The starting design is a 123-residue nanobody (VHH), modelled against a largely helical site and its adjoining loops on a DUF7344 domain-containing protein from Halovivax ruber. All structures and binding effects described here are computed predictions, and none is an experimental finding.

Target sequence: MSRGNEDAPNKHQLSVDLVLEILSQYQRREILRFCRDAPTNTFPMHQVITHLRDIEAELNDEEPGTDHLQSVLMHVHGPKLDTVGLVEYDIGEQYIEYFPNDQIETALEHIDRMEDDW

Starting nanobody: QVQLQESGGGLVQAGGSLRLTCALSERLLRSRVLGWFRQPPGKEREFVASLSRYTGVTHYTDSVKGRFTISRDNAENTLYLQMNSLKTEDTAVYYCAALTRPGGGGEDYYDYWGQGTQVTVSS

Predicted structure:
Amino acid sequence: MSRGNEDAPNKHQLSVDLVLEILSQYQRREILRFCRDAPTNTFPMHQVITHLRDIEAELNDEEPGTDHLQSVLMHVHGPKLDTVGLVEYDIGEQYIEYFPNDQIETALEHIDRMEDDW
Amino acid sequence: QVQLQESGGGLVQAGGSLRLTCALSERLLRSRVLGWFRQPPGKEREFVASLSRYTGVTHYTDSVKGRFTISRDNAENTLYLQMNSLKTEDTAVYYCAALTRPGGGGEDYYDYWGQGTQVTVSS
Repeated sequence: MSRGNEDAPNKHQLSVDLVLEILSQYQRREILRFCRDAPTNTFPMHQVITHLRDIEAELNDEEPGTDHLQSVLMHVHGPKLDTVGLVEYDIGEQYIEYFPNDQIETALEHIDRMEDDW
Repeated sequence: QVQLQESGGGLVQAGGSLRLTCALSERLLRSRVLGWFRQPPGKEREFVASLSRYTGVTHYTDSVKGRFTISRDNAENTLYLQMNSLKTEDTAVYYCAALTRPGGGGEDYYDYWGQGTQVTVSS
């Protein structure tokens, strides 16, 4: 858990329904896992896109184009995550800033443990 | 208390290579993140490399990119740091660490630490 919550991103608690909605899509879970496990909270967007491409190639035997994944990140997942205060992104510099949220990370940990047992 | 034990440090000339080894319990090898940190003489401990179990993604501090490789061997319960093209500024005590608890991936979240192994790079 982050000790430096003085800037208190996500000061408002998320409803269970909203947490589940955020975590319902595997690409959003992979984005959040990437962010959670990274050694910093700011990183180039292309690193997230590369991770998503690797996951999609593993699942589908074809690599989706980088432009497609960038579009999905910027127009589908990014706005969703930004609205709830989990990320901010700089379109010009193509960086993502991650703001840890205890409810989201706790729920994601439970999903990780469930998948370890499957 | 779960033990992490580094080995493989020593004295090496600039341009040389070393492979650091961290022996871990099976439980710690399943940590959310495994990492290497270093403390240069007279400086604070700093991040070197990490490996995420769930994403498979590795990260490296800029000064070691292309020269160091973090990896693991599940059969041997071992984490490695392969260090190539060593420079005198790589001189430090190197620590392996594991992050098992929820939270971020920064140094403050790592909850298990080895005792460290000295790497000295001479010119």

Residues are numbered sequentially along each chain, not by an antibody scheme. The nanobody's Arg30 (CDR1) and Arg53 (CDR2) form salt bridges with target Asp116, and its Tyr54 lies against Asp112 and Asp116. Nanobody Arg32, Val33 and Ser52 gather around target Asp37. Its Thr55, Val57, His59 and framework Phe47 cover a surface made of target Arg33, Phe34, Ala38, Pro39 and His51. In CDR3, the backbones of Gly103 and Gly105 hydrogen-bond to target Glu105 and Arg36, respectively. Every replacement is in the nanobody, and each mutant is compared with the parent, the best design up to that point.

The first mutant combines Gly103Leu and Tyr109Ile in CDR3; relative to the parent, predicted binding deteriorates sharply. The backbone bond from position 103 to target Glu105 disappears, the pose shifts, and Gly105 loses its bond to target Arg36. Position 109 has no stable contact before or after. Leucine may deny the loop a conformation open to glycine, but the two replacements cannot be separated.

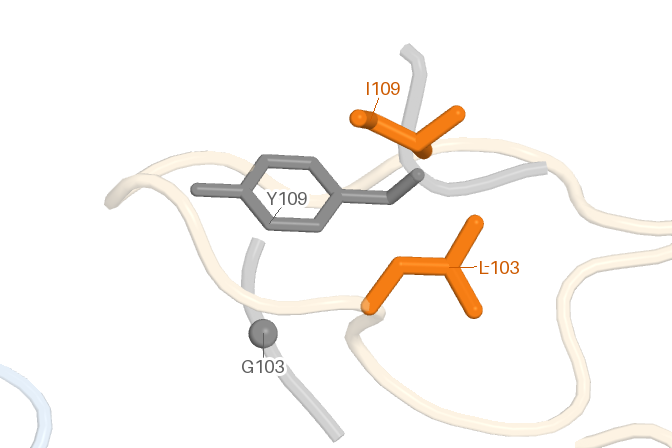
Gly103Leu and Tyr109Ile, with the old binder laid onto the new pose and no target residue near enough to draw; in close-ups, old side chains are gray, new ones orange and target residues blue. Dashes in these pictures mark polar contacts in a single prediction; the discussion ignores those that don't recur across predictions.

With Arg32Ser and Tyr54His, computed affinity falls far below the parent's. Arg32 forms a salt bridge with target Asp37 and a hydrogen bond to the Arg36 backbone, whereas the short, neutral serine only grazes Asp37. His54 still rests on target Asp112 but lacks the tyrosine's hydrogen bond to Asp116, and nanobody His59 loses contact with target Phe34. Either replacement could account for the decline.

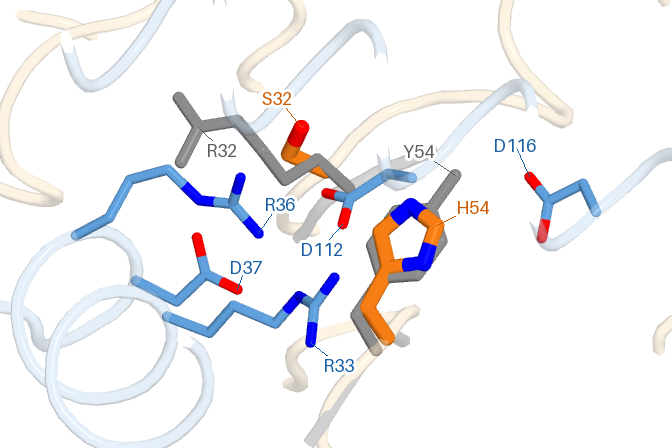
Arg32Ser and Tyr54His, with target Arg33, Arg36, Asp37, Asp112 and Asp116.

The mutant carrying Arg101Lys and Gly105Ser is predicted to underperform the parent. Neither side chain at 101 holds a steady contact. Ser105 hydrogen-bonds to the backbone of target Arg36 and touches Asp37, but the glycine's backbone-to-backbone bond is gone, which may be a poor exchange.

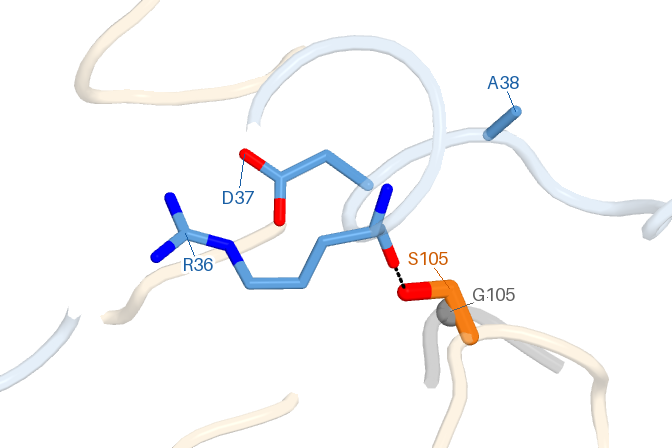
Gly105Ser, with target Arg36, Asp37 and Ala38.

For Pro102Lys with Gly104Trp, the predicted call is better. Both original CDR3 residues only skim the target. Lys102 now lies along target Glu105, a suitable neighbour for a positive side chain, and hydrogen-bonds to Thr106. Trp104 spreads its broad ring over target Arg36, Pro39, Thr40 and Pro100. Both may contribute, and this mutant becomes the parent.

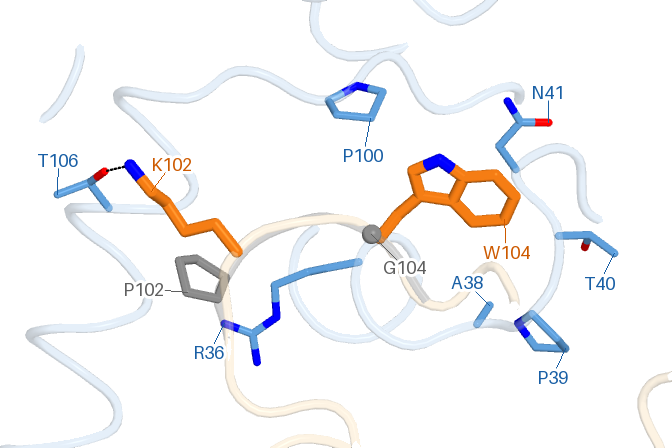
Pro102Lys and Gly104Trp, with target Arg36, Ala38, Pro39, Thr40, Asn41, Pro100 and Thr106.

If Leu28Ile and Trp104Gly are introduced, the target is expected to find the nanobody a much looser partner. Position 28 in CDR1 makes no lasting contact in either form. Glycine at 104 gives up the ring's packing, leaving a faint touch on target Arg36, and the pose shifts. Losing tryptophan is the likelier cause, though an indirect effect of Ile28 is possible.

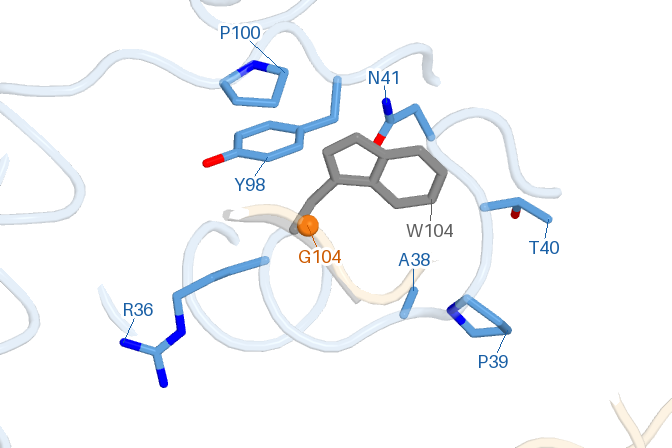
Trp104Gly, with target Arg36, Ala38, Pro39, Thr40, Asn41, Tyr98 and Pro100.

For the Arg53Thr mutant, modelled association is strongly disfavored relative to the parent. Arg53 forms a salt bridge with target Asp116, and threonine has neither the charge nor the reach to do so. The mutant cannot be placed on the target with confidence, which suggests that this bridge anchors CDR2.

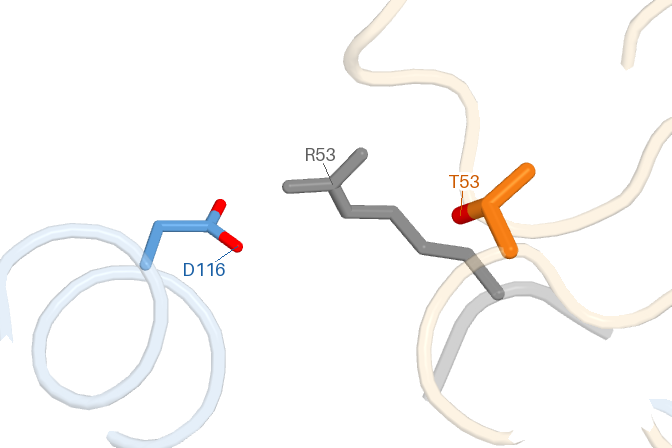
Arg53Thr laid onto the earlier design's pose, with target Asp116.

With Val57Ile in CDR2, predicted binding deteriorates greatly. Isoleucine sits against target Phe34 and His51 just as valine does, so the contacts do not explain the result. The site may be too snug to accept an extra methylene group comfortably.

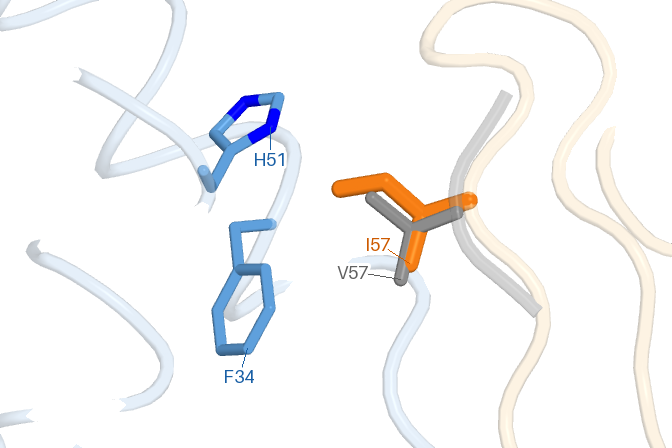
Val57Ile, with target Phe34 and His51.

In the Trp104Gln mutant, computed affinity decreases relative to the parent. Glutamine hydrogen-bonds to target Asn41 and the Cys35 backbone and touches Arg36, Tyr98 and Pro100, but gives up Pro39 and Thr40. This single replacement suggests that a broad aromatic face suits the proline-lined patch better than added polar bonds do.

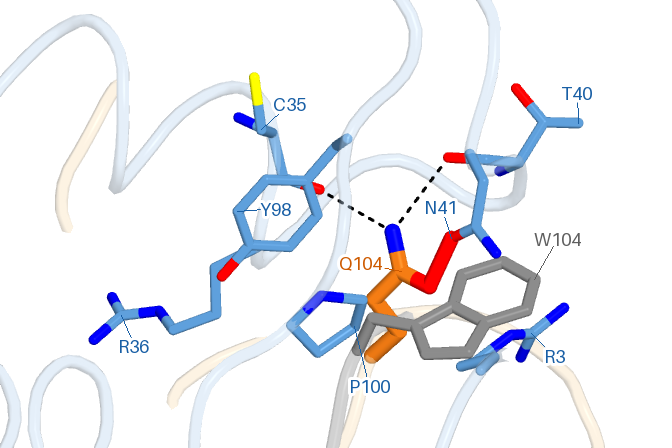
Trp104Gln, with target Arg3, Cys35, Arg36, Thr40, Asn41, Tyr98 and Pro100.

The nanobody carrying His59Phe in CDR2 is predicted to outperform the parent. Phenylalanine keeps histidine's contacts with target Phe34, Ala38 and Pro39 and adds Asp37. A nonpolar ring probably suits this mostly hydrophobic surface better, even though Gly105 loses a backbone bond that it makes to target Ala38 in the parent. This mutant, with Lys102, Trp104 and Phe59, becomes the parent.

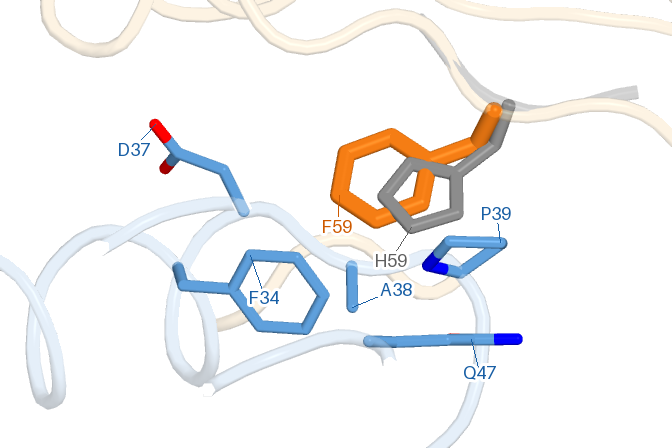
His59Phe, with target Phe34, Asp37, Ala38, Pro39 and Gln47.

For Gly106Asp in CDR3, the predicted call is far worse. The glycine lies lightly beside target Ala38 and Pro39; in the mutant the pose shifts and aspartate merely brushes target Arg3, Gly4 and Asn5. Nanobody Arg32 and Trp104 gain packing against target Asp37 and Asp102, respectively, but Phe59 leaves Asp37 and Lys102 leaves Thr106. Added bulk, lost flexibility or a negative charge near an acidic surface could each be responsible.

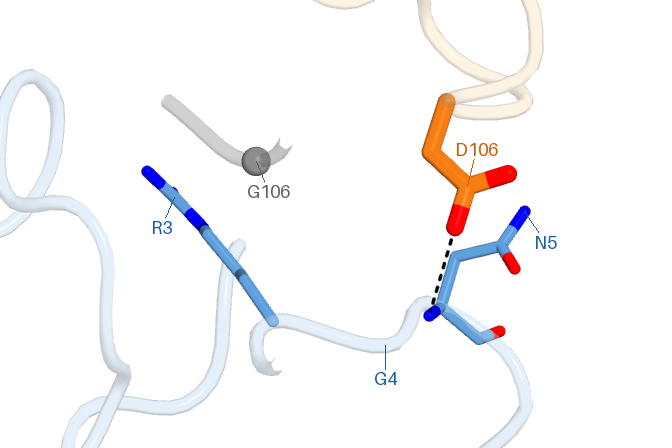
Gly106Asp, with the old binder laid onto the new pose and target Arg3, Gly4 and Asn5 drawn.

If Arg30Asn is introduced, the target is expected to find the nanobody an essentially unchanged partner. The salt bridge to target Asp116 is lost, and asparagine forms no stable contact in its place. Arg30 thus appears dispensable, unlike Arg53, although both reach the same aspartate. The parent is retained.

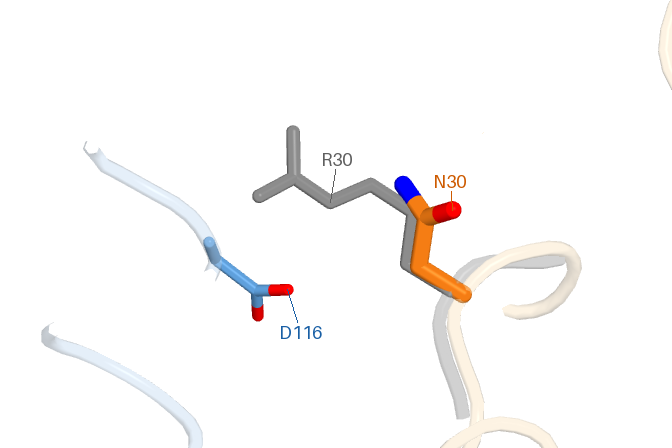
Arg30Asn, with target Asp116.

For the mutant carrying Arg32Lys and Thr55Tyr, modelled association is heavily disfavored, and no reliable pose emerges. Lysine keeps the charge but may not reproduce arginine's geometry at target Asp37, while tyrosine may be too large where Thr55 fits against target Arg33 and His51. Their shares of the loss are unknown.

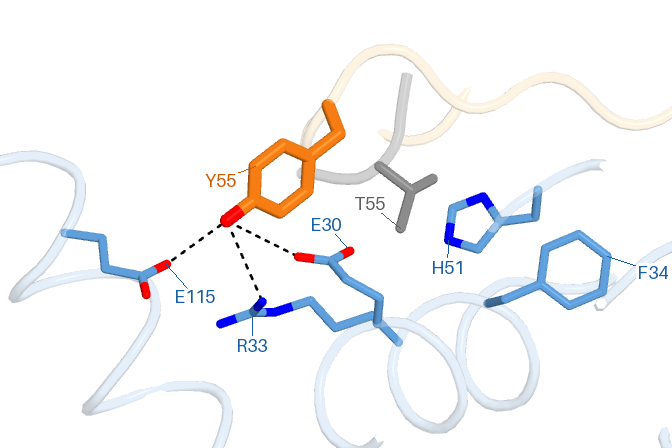
Thr55Tyr, with target Glu30, Arg33, Phe34, His51 and Glu115.

With Ser52Asn and Thr55Val in CDR2, predicted binding deteriorates severely, and the placement is again uncertain. In the parent, Ser52 hydrogen-bonds to target Asp37, and the longer asparagine may not fit there. Valine has threonine's shape but lacks its hydroxyl beside target Arg33 and His51. Either change, or both, may matter.

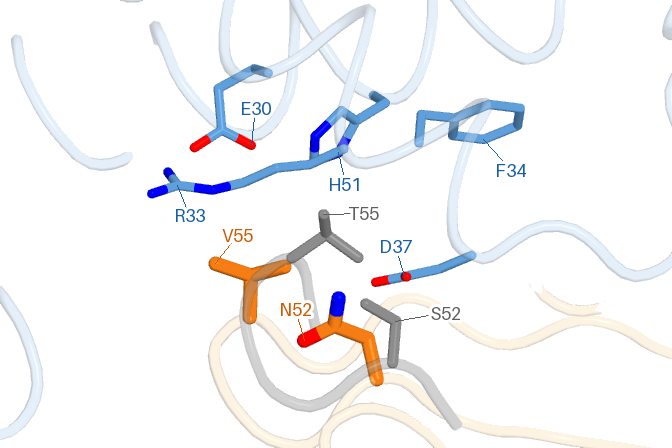
Ser52Asn and Thr55Val laid onto the earlier design's pose, with target Glu30, Arg33, Phe34, Asp37 and His51.

In the Val57Trp mutant, computed affinity decreases. Tryptophan keeps target Phe34 and His51, reaches Thr50 and adds a hydrogen bond to His51, so the contacts alone would suggest a gain. Both larger residues tried here fall short of valine, but the smaller of them fares worse, so size cannot be the whole explanation.

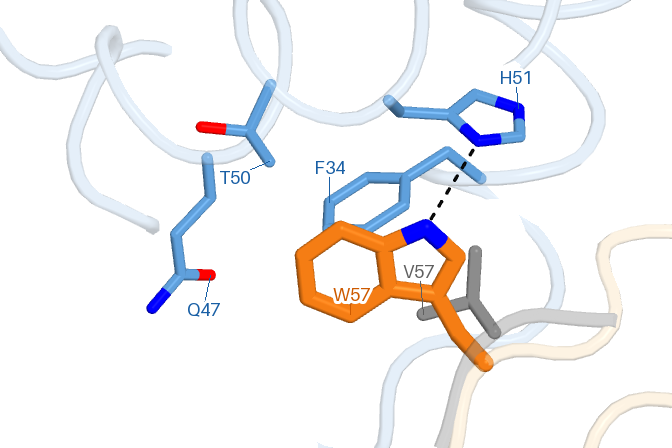
Val57Trp, with target Phe34, Gln47, Thr50 and His51.

The nanobody carrying Thr55Gln is predicted to underperform the parent by a wide margin. Glutamine leaves target Arg33 and His51 and only grazes target Ile55. Nanobody Tyr54 trades its hydrogen bond to target Asp116 for bonds to Glu30 and Arg33, and Val57 loses target Phe34. The compact threonine seems to help keep its CDR2 neighbours in place.

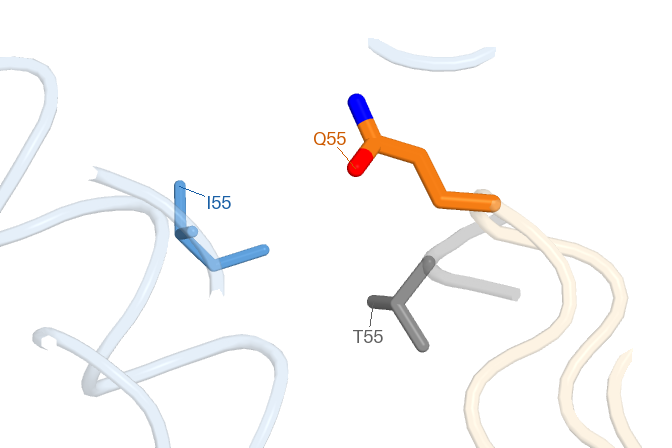
Thr55Gln, with the old binder laid onto the new pose and target Ile55 drawn.

For Gly105Ser alone, the predicted call is worse. Serine again bonds to the backbone of target Arg36 and touches Asp37, without the glycine's backbone-to-backbone bond, and neighbouring Trp104 loses target Pro100. Even a small side chain appears to disturb the seating of CDR3.

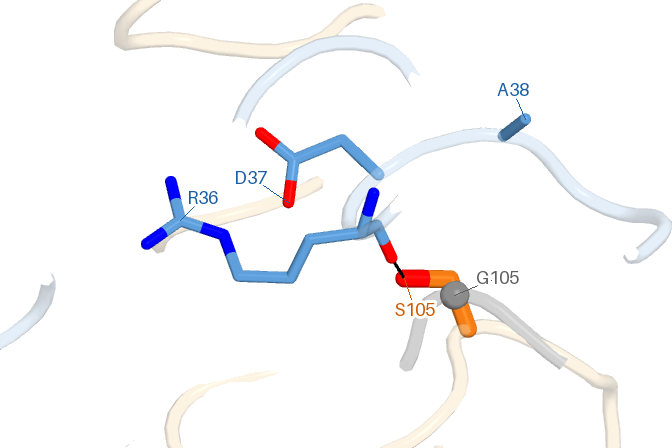
Gly105Ser, with target Arg36, Asp37 and Ala38.

If Phe59His and Gly105Ser are introduced together, the target is expected to find the nanobody a far looser partner. His59 retains target Ala38 and Pro39 but not Phe34 or Asp37, and Lys102 loses its packing against target Thr106. Here Ser105 keeps the backbone-to-backbone bond with target Arg36 and also bonds to the Asp37 and Ala38 backbones, so loss of that bond cannot be the general reason that serine mutants fare poorly. The drop exceeds that for Gly105Ser alone, consistent with a preference for phenylalanine at 59.

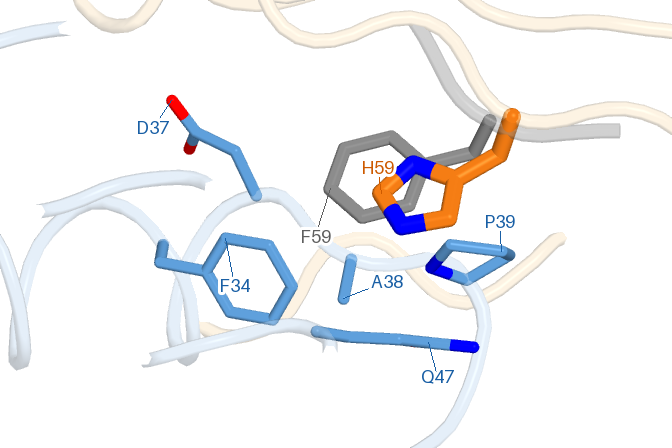
Phe59His, with target Phe34, Asp37, Ala38, Pro39 and Gln47.

The best design overall carries His59Phe, Pro102Lys and Gly104Trp. It is predicted to bind far better than the starting nanobody, and its interface is modelled with confidence.

Final nanobody: QVQLQESGGGLVQAGGSLRLTCALSERLLRSRVLGWFRQPPGKEREFVASLSRYTGVTFYTDSVKGRFTISRDNAENTLYLQMNSLKTEDTAVYYCAALTRKGWGGEDYYDYWGQGTQVTVSS

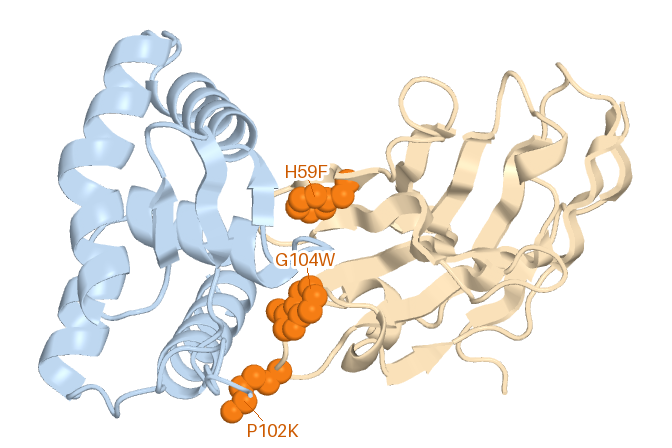
The final complex, with the target pale blue, the nanobody pale orange and side chains that differ from the start as orange spheres.

Against this target, the predictions favor a binder that pairs polar anchors on the acidic helices with aromatic packing on the neighbouring loops. Nanobody Arg53 supplies the salt bridge that matters at target Asp116, while Arg30 can give way to asparagine. Phenylalanine at 59 suits target Phe34, Ala38 and Pro39, and tryptophan at 104 suits target Pro39, Thr40, Asn41 and Pro100. Arg32 and Ser52 at target Asp37, Tyr54 at Asp112 and Asp116, and Lys102 at Glu105 and Thr106 are worth keeping, although each was changed only alongside another residue.

The predictions also favor compact side chains beside target His51, namely threonine at 55 and valine at 57, and glycine at 105, 106 and, less certainly, 103. They argue against enlarging these small residues, placing aspartate at 106, or exchanging the rings at 59 and 104 for more polar side chains, even when the replacement brings new hydrogen bonds.